Designing a minibinder against a bacterial peptidyl-prolyl cis-trans isomerase

Target sequence: MGKAIQFEDLRPGNGPTAERGHTVTIRYTGFLNRGDKFQENITATFRLGSREVIPGLAYGVEGMRVGGLRRVRVGPHLAYGAAGVPGLIPPNAVLIFEVELLETEEP

Starting binder: DEEELEEIERRLEEAEGDEDALLEIVKEHAEIFAGFAMLMAVRDPETGEMKAVPLDPDSEESRRKFVRVLLQNPELPEALLAFVRALRQ

Co-folded model of the target and the binder:
């Protein structure tokens, strides 16, 4: 339980695997540890390995297959840390993401 | 860095809707804006889906897109300024 990131595949995908360097498109919902949503059904496209998203989300997407659904639990050091985001993410928040991998494309 | 945050706040207030000024600020402080960018979401007018606009701090194209989204969505520059002000406290 001391890990900064934990994940569980809720539905394994059967399409291509997301790897570093790929451009991925995901749909995700973010929850605070107590269950309140801070984002819901957001689509994002980004390159795995870039600094476009918080590290915990990027690490959680690596290894997913297209069509998969994964729950990712991210400790604050891989998210928004002690500062949080005023009005949205509390200080030292653990975040839960439910992530669906929609597409992955080689560079 | 409090000095960096104070400068960002000042420059954002001065720039308002000036695209070139905003781009320069984002270029010089891109890591701070990248954290905020992931939490931005805009509605795709064709699909109705909410889409995040991730910012790659190392990509000029990504920085320009981020600035244009700010200019096209008046509530976002205000939210960004409030975010920067909150970080200073």
């Amino acid at each position: 339980m001391g890990k900064a990131i934990q994940f569980e595949d809720l539905r394994p995908g059967n399409g291509p695997t997301a790897e570093r360097g790929h451009t991925v498109t995901i749909r995700y919902t973010g929850f605070l540890n107590r269950g309140d949503k801070f984002q819901e059904n957001i689509t994002a496209t980004f390159r795995l390995g870039s600094r476009e998203v918080i590290p915990g989300l990027a690490y959680g997407v690596e290894g997913m297959r297209v069509g998969g659904l994964r729950r990712v639990r991210v400790g604050p050091h891989l998210a928004y840390g002690a500062a949080g985001v005023p009005g949205l993410i509390p200080p030292n928040a653990v975040l839960i993401f439910e992530v669906e991998l929609l597409e992955t494309e080689e560079p | 860095d409090e000095e960096e945050l104070e400068e960002i706040e000042r420059r954002l207030e001065e720039a308002e809707g000036d695209e070139d000024a905003l781009l320069e600020i984002v270029k010089e402080h891109a890591e701070i804006f990248a954290g905020f960018a992931m939490l931005m979401a805009v509605r795709d007018p064709e699909t109705g889906e909410m889409k995040a606009v991730p910012l790659d701090p190392d990509s000029e194209e990504s920085r320009r897109k981020f600035v244009r989204v700010l200019l096209q969505n008046p509530e976002l520059p205000e939210a960004l300024l409030a975010f920067v002000r909150a970080l200073r406290q």

Every structure and every effect on binding described here comes from computation, and none from experiment.

The starting binder is the first parent, and its helical residue E31 packs against the target's R51 and forms a salt bridge with it. What does E31→F do? Predicted binding is about the same, so the parent stays. Phenylalanine still lies against R51 without the charge pairing, which suggests that this salt bridge is dispensable here.

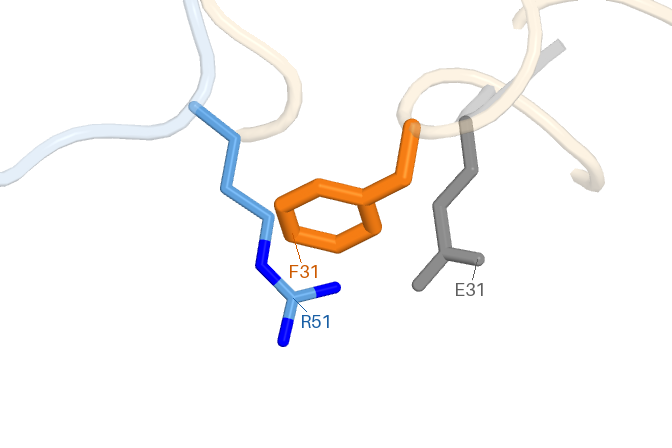
E31→F beside the target's R51, with the old side chain in gray, the new one in orange and target residues in blue. Only one of the repeated predictions is pictured each time, with dashes for its possible hydrogen bonds; the text goes by what most predictions agree on, which may be fewer bonds.

On the same binder helix, L39 nestles among the target's F38, Y80, V85 and L88. How does L39→R fare? It is predicted to bind far worse and is dropped. The model cannot place this binder with confidence, so its contacts are unknown, but burying a charge among those hydrophobic side chains is probably costly.

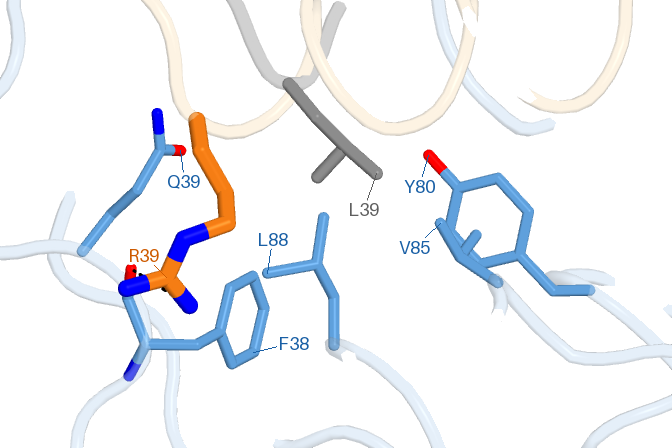
L39→R with the target's F38, Q39, Y80, V85 and L88.

One helical turn away, the binder's G35 only grazes the target's Y80. What follows from G35→R? The modelled interaction gets stronger, and this design becomes the parent. Arginine packs against Y80 and hydrogen-bonds to the backbone of the target's Y80 and G84, although binder E31 stops packing against target R51. The long side chain likely reaches partners that glycine cannot.

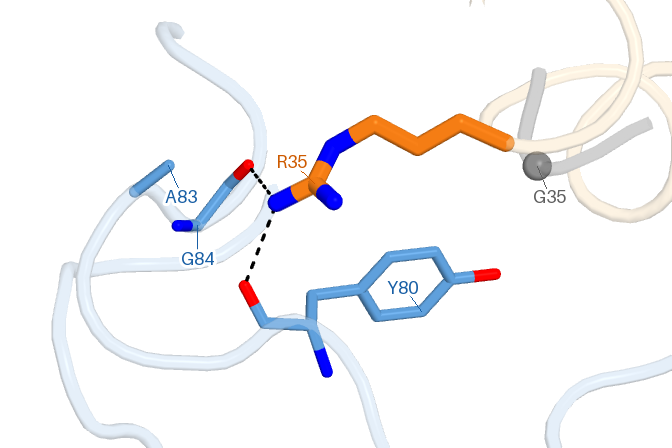
G35→R with the target's Y80, A83 and G84.

The binder's L55, in a loop, brushes the target's R51 and E52, while its helical A79 has no lasting target contact. What comes of L55→M/A79→Q? The pair is computed to be favorable, and both changes are carried forward. Neither residue gains a contact, though binder A86 now rests on target P86. The contacts offer little explanation, and neither change can be credited alone.

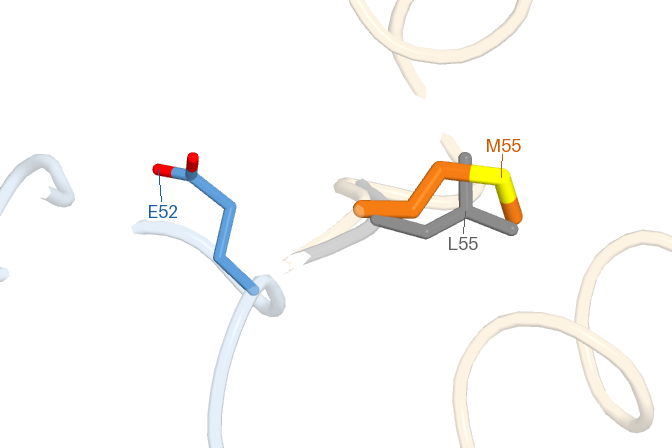
L55→M beside the target's E52.

The binder's helical M38 sits against the target's Y28, V53, I54, L57 and F97, with a backbone hydrogen bond to target Q39. What happens with M38→K? Predicted binding is much weaker, and methionine stays. Lysine keeps the backbone bond but packs only against V53 and I54, and the binder's R35 and F36 lose contacts with the target's Y80 and V85, respectively. Lysine resembles methionine in length, so its charged tip is the likely misfit in this oily pocket.

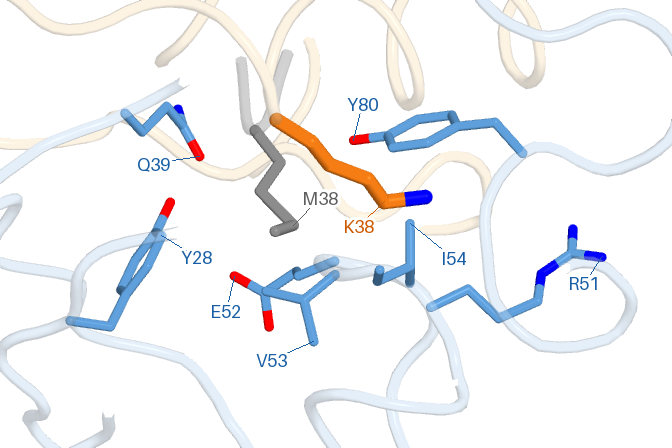
M38→K with the target's Y28, Q39, R51, E52, V53, I54 and Y80.

Binder L39 still contacts the target's F38, Y80, V85 and L88. What about L39→A? This design is predicted to bind worse and is set aside. Alanine scarcely reaches the target's Q39, V85 and L88, and the binder's R35 and M38 also lose contacts. Taken with the arginine result, this suggests that the site needs hydrophobic bulk, and that being uncharged is not enough.

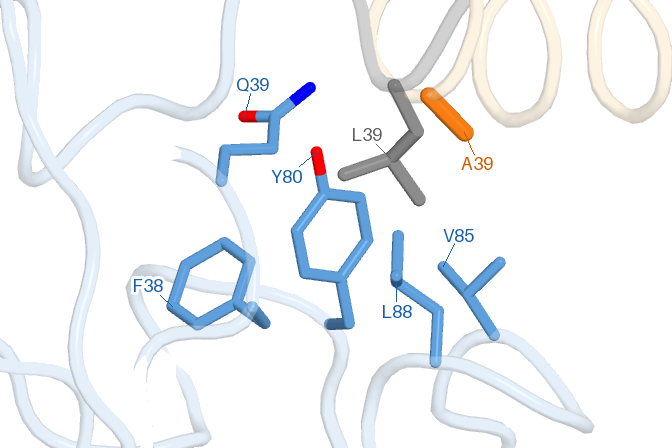
L39→A with the target's F38, Q39, Y80, V85 and L88.

Binder R35 packs on the target's Y80 and bonds to the backbone of Y80 and G84, while binder P54, in a loop, leans on target E52. How does R35→Y/P54→H compare? The modelled interaction gets weaker, so neither change is kept. Yet tyrosine preserves those contacts and adds the target's V85, while histidine packs against the target's F46 and E52 and hydrogen-bonds to E52 and the T45 backbone. These added contacts do not explain the decline, and either change could be responsible.

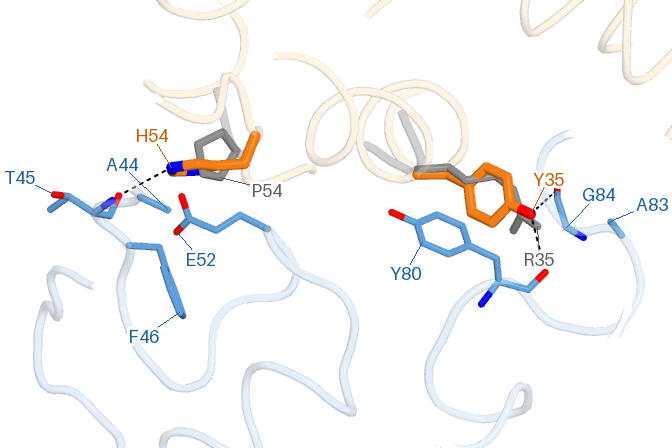
R35→Y/P54→H with the target's A44, T45, F46, E52, Y80, A83 and G84.

Near the end of the binder's last helix, L87 rests on the target's P86. What is the effect of L87→A? Predicted binding is stronger, making this the new parent. Alanine still touches P86. A small side chain may fit more comfortably against that loop, although the contacts alone do not show why.

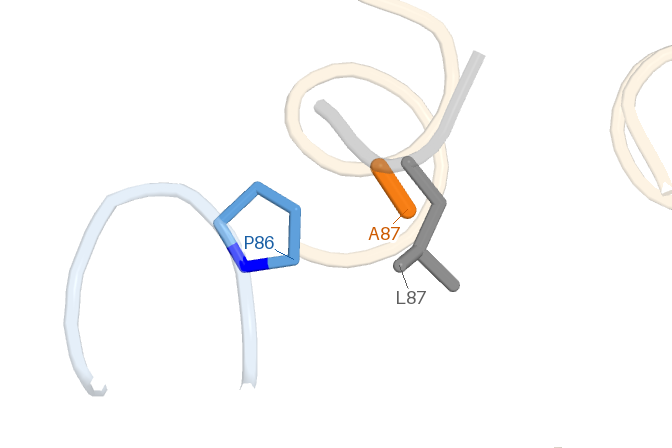
L87→A beside the target's P86.

The binder's K51, on a strand, lightly touches the target's I42 and T43. What does K51→R bring? Predicted binding is essentially unchanged, and lysine stays. Arginine packs against T43, but that closer contact apparently adds little.

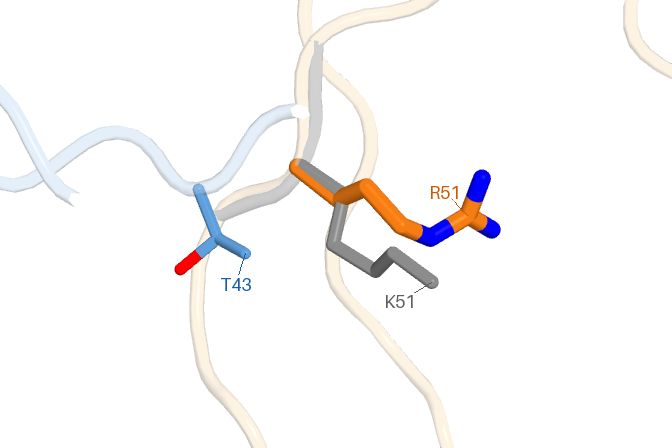
K51→R beside the target's T43.

Binder E31 forms its salt bridge with the target's R51, and binder D56, in a loop, packs against the target's R51 and E52. Where does E31→L/D56→E lead? The pair is computed to be strongly unfavorable and is discarded. Leucine hardly meets R51. The new glutamate hydrogen-bonds to the R51 backbone but lies near the negative E52, and binder R35 loses its bond to target G84. Charge repulsion may contribute, especially as phenylalanine at 31 was tolerated earlier, but this round cannot separate the two changes.

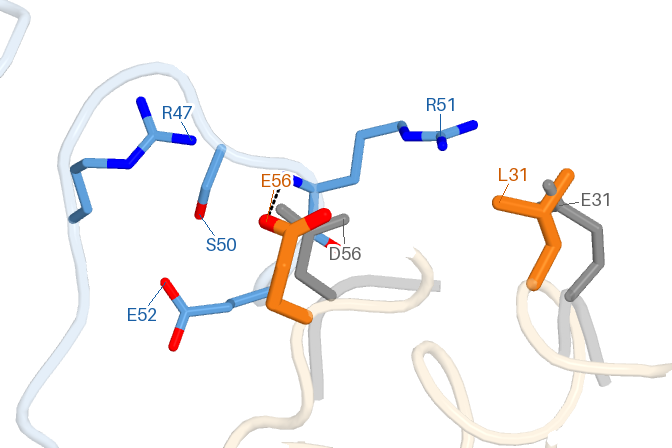
E31→L/D56→E with the target's R47, S50, R51 and E52.

On the binder's strand, M50 makes a backbone-to-backbone hydrogen bond with the target's T43, and K51 skims the target's I42 and T43. How does M50→R/K51→R turn out? The modelled interaction is about as strong as before, and the parent remains. The backbone bond survives and the arginine at 51 packs on T43, while binder E49 loses its salt bridge to target R27. These shifts may be minor or may offset each other.

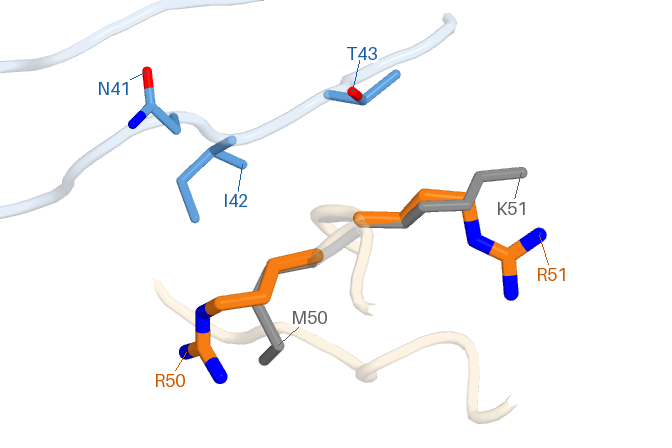
M50→R/K51→R with the target's N41, I42 and T43.

The parent's K51 thus keeps its faint contact with the target's I42 and T43. What would K51→N do? The change is computed to be roughly neutral and is not adopted. Asparagine just grazes T43. With lysine, arginine and asparagine faring alike, neither length nor positive charge seems important here.

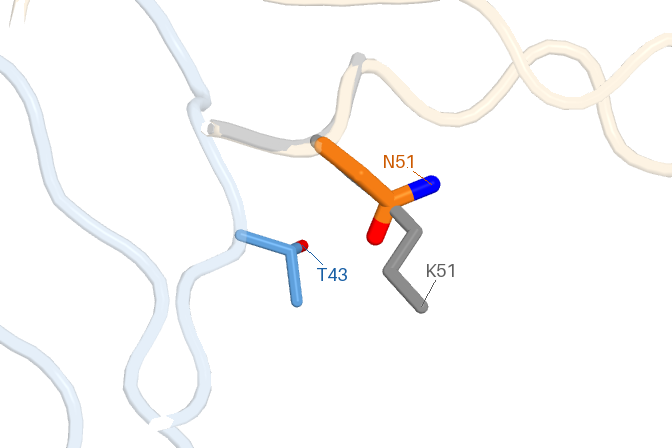
K51→N beside the target's T43.

Next along the binder's strand, A52 also pairs its backbone with the target's T43. What results from A52→Y? Predicted binding is weaker, so alanine remains. Tyrosine keeps the pairing, packs against the target's A44 and V53, and hydrogen-bonds to the backbone of target E52. Elsewhere, binder R35 loses its bond to target G84 while other contacts form. The large ring may nudge the binder into a less favorable position.

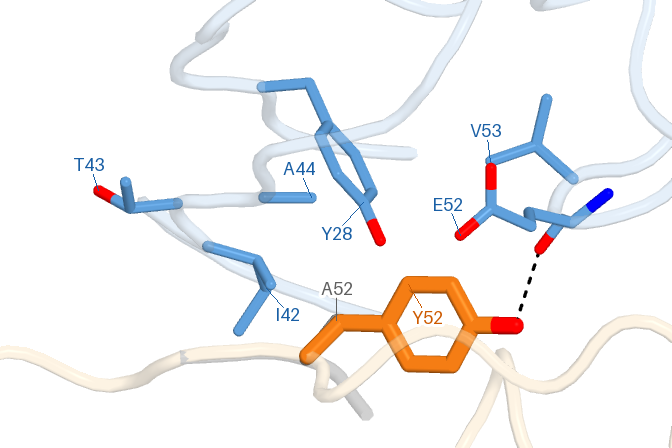
A52→Y with the target's Y28, I42, T43, A44, E52 and V53.

In a binder loop, P57 lies against the target's R51. How does P57→E affect the complex? It is predicted to bind worse and is not retained. Glutamate forms a salt bridge with R51, but binder E31 loses its own, and binder F83 leaves target V85. One charge pair may simply replace another, at the cost of proline's packing and rigidity.

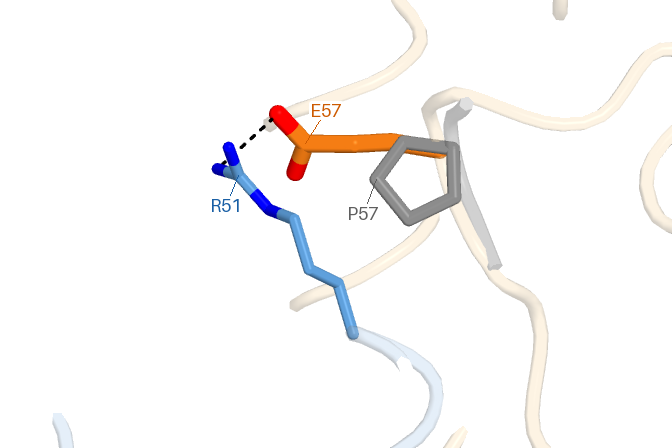
P57→E beside the target's R51.

Binder M50 still bonds through its backbone to the target's T43. What does M50→R do by itself? Predicted binding holds about level, and the parent stands. The hydrogen bond persists, as expected for a contact that does not use the side chain.

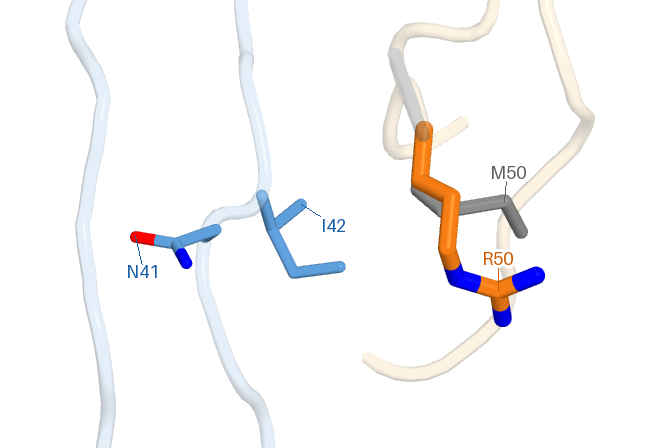
M50→R with the target's N41 and I42.

The binder's T47 occupies a loop with no persistent target contact. What happens with T47→S? The modelled interaction is much the same, and threonine stays. Serine makes no steady contact either, so the missing methyl group probably matters little.

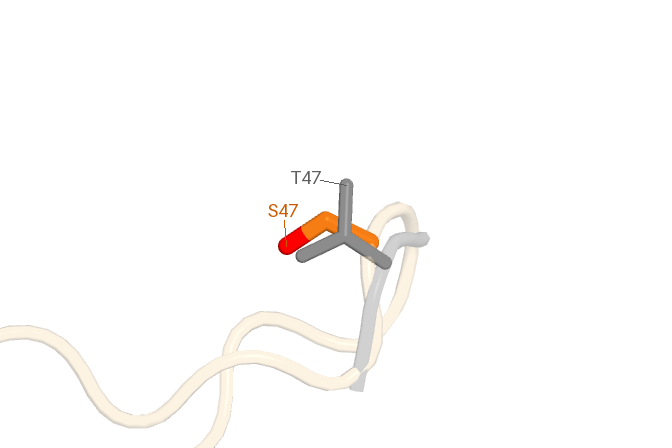
T47→S, with no target residue close enough to be drawn.

The best design carries G35→R/L55→M/A79→Q/L87→A. It is predicted to bind far better than the starting binder, with a confidently modelled interface.

Final binder: DEEELEEIERRLEEAEGDEDALLEIVKEHAEIFARFAMLMAVRDPETGEMKAVPMDPDSEESRRKFVRVLLQNPELPEQLLAFVRAARQ

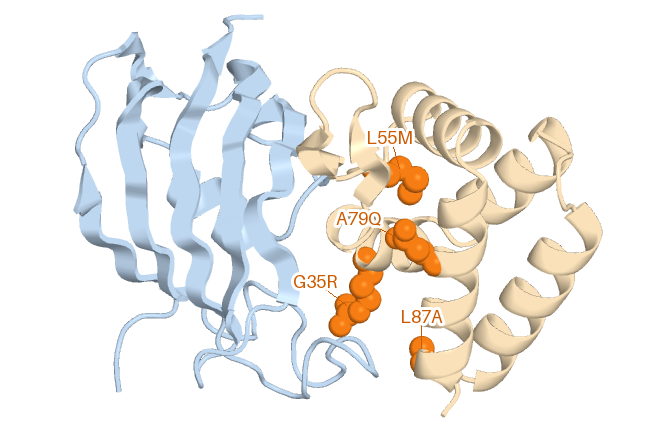
The whole final complex, with the target in pale blue, the binder in pale orange and side chains that differ from the start as orange spheres.

For this target, the predictions favor sizeable hydrophobic side chains at binder positions 38 and 39. Methionine at 38 occupies the pocket lined by the target's Y28, V53, I54, L57 and F97, and leucine at 39 fits among the target's F38, Y80, V85 and L88. They also favor arginine over glycine at 35, reaching the target's backbone at Y80 and G84, and alanine over leucine at 87, against target P86.

The binder's strand pairs with target T43 through the backbone at 50 and 52. The side chains tried at 50 and 51 are interchangeable, while alanine is preferred to tyrosine at 52. Around the target's R51 and E52, the predictions favor keeping binder P57 and, less certainly, P54 and D56. They argue against positive charge at 38 or 39, against shrinking 39, and against assuming that an extra hydrogen bond or salt bridge makes a better design.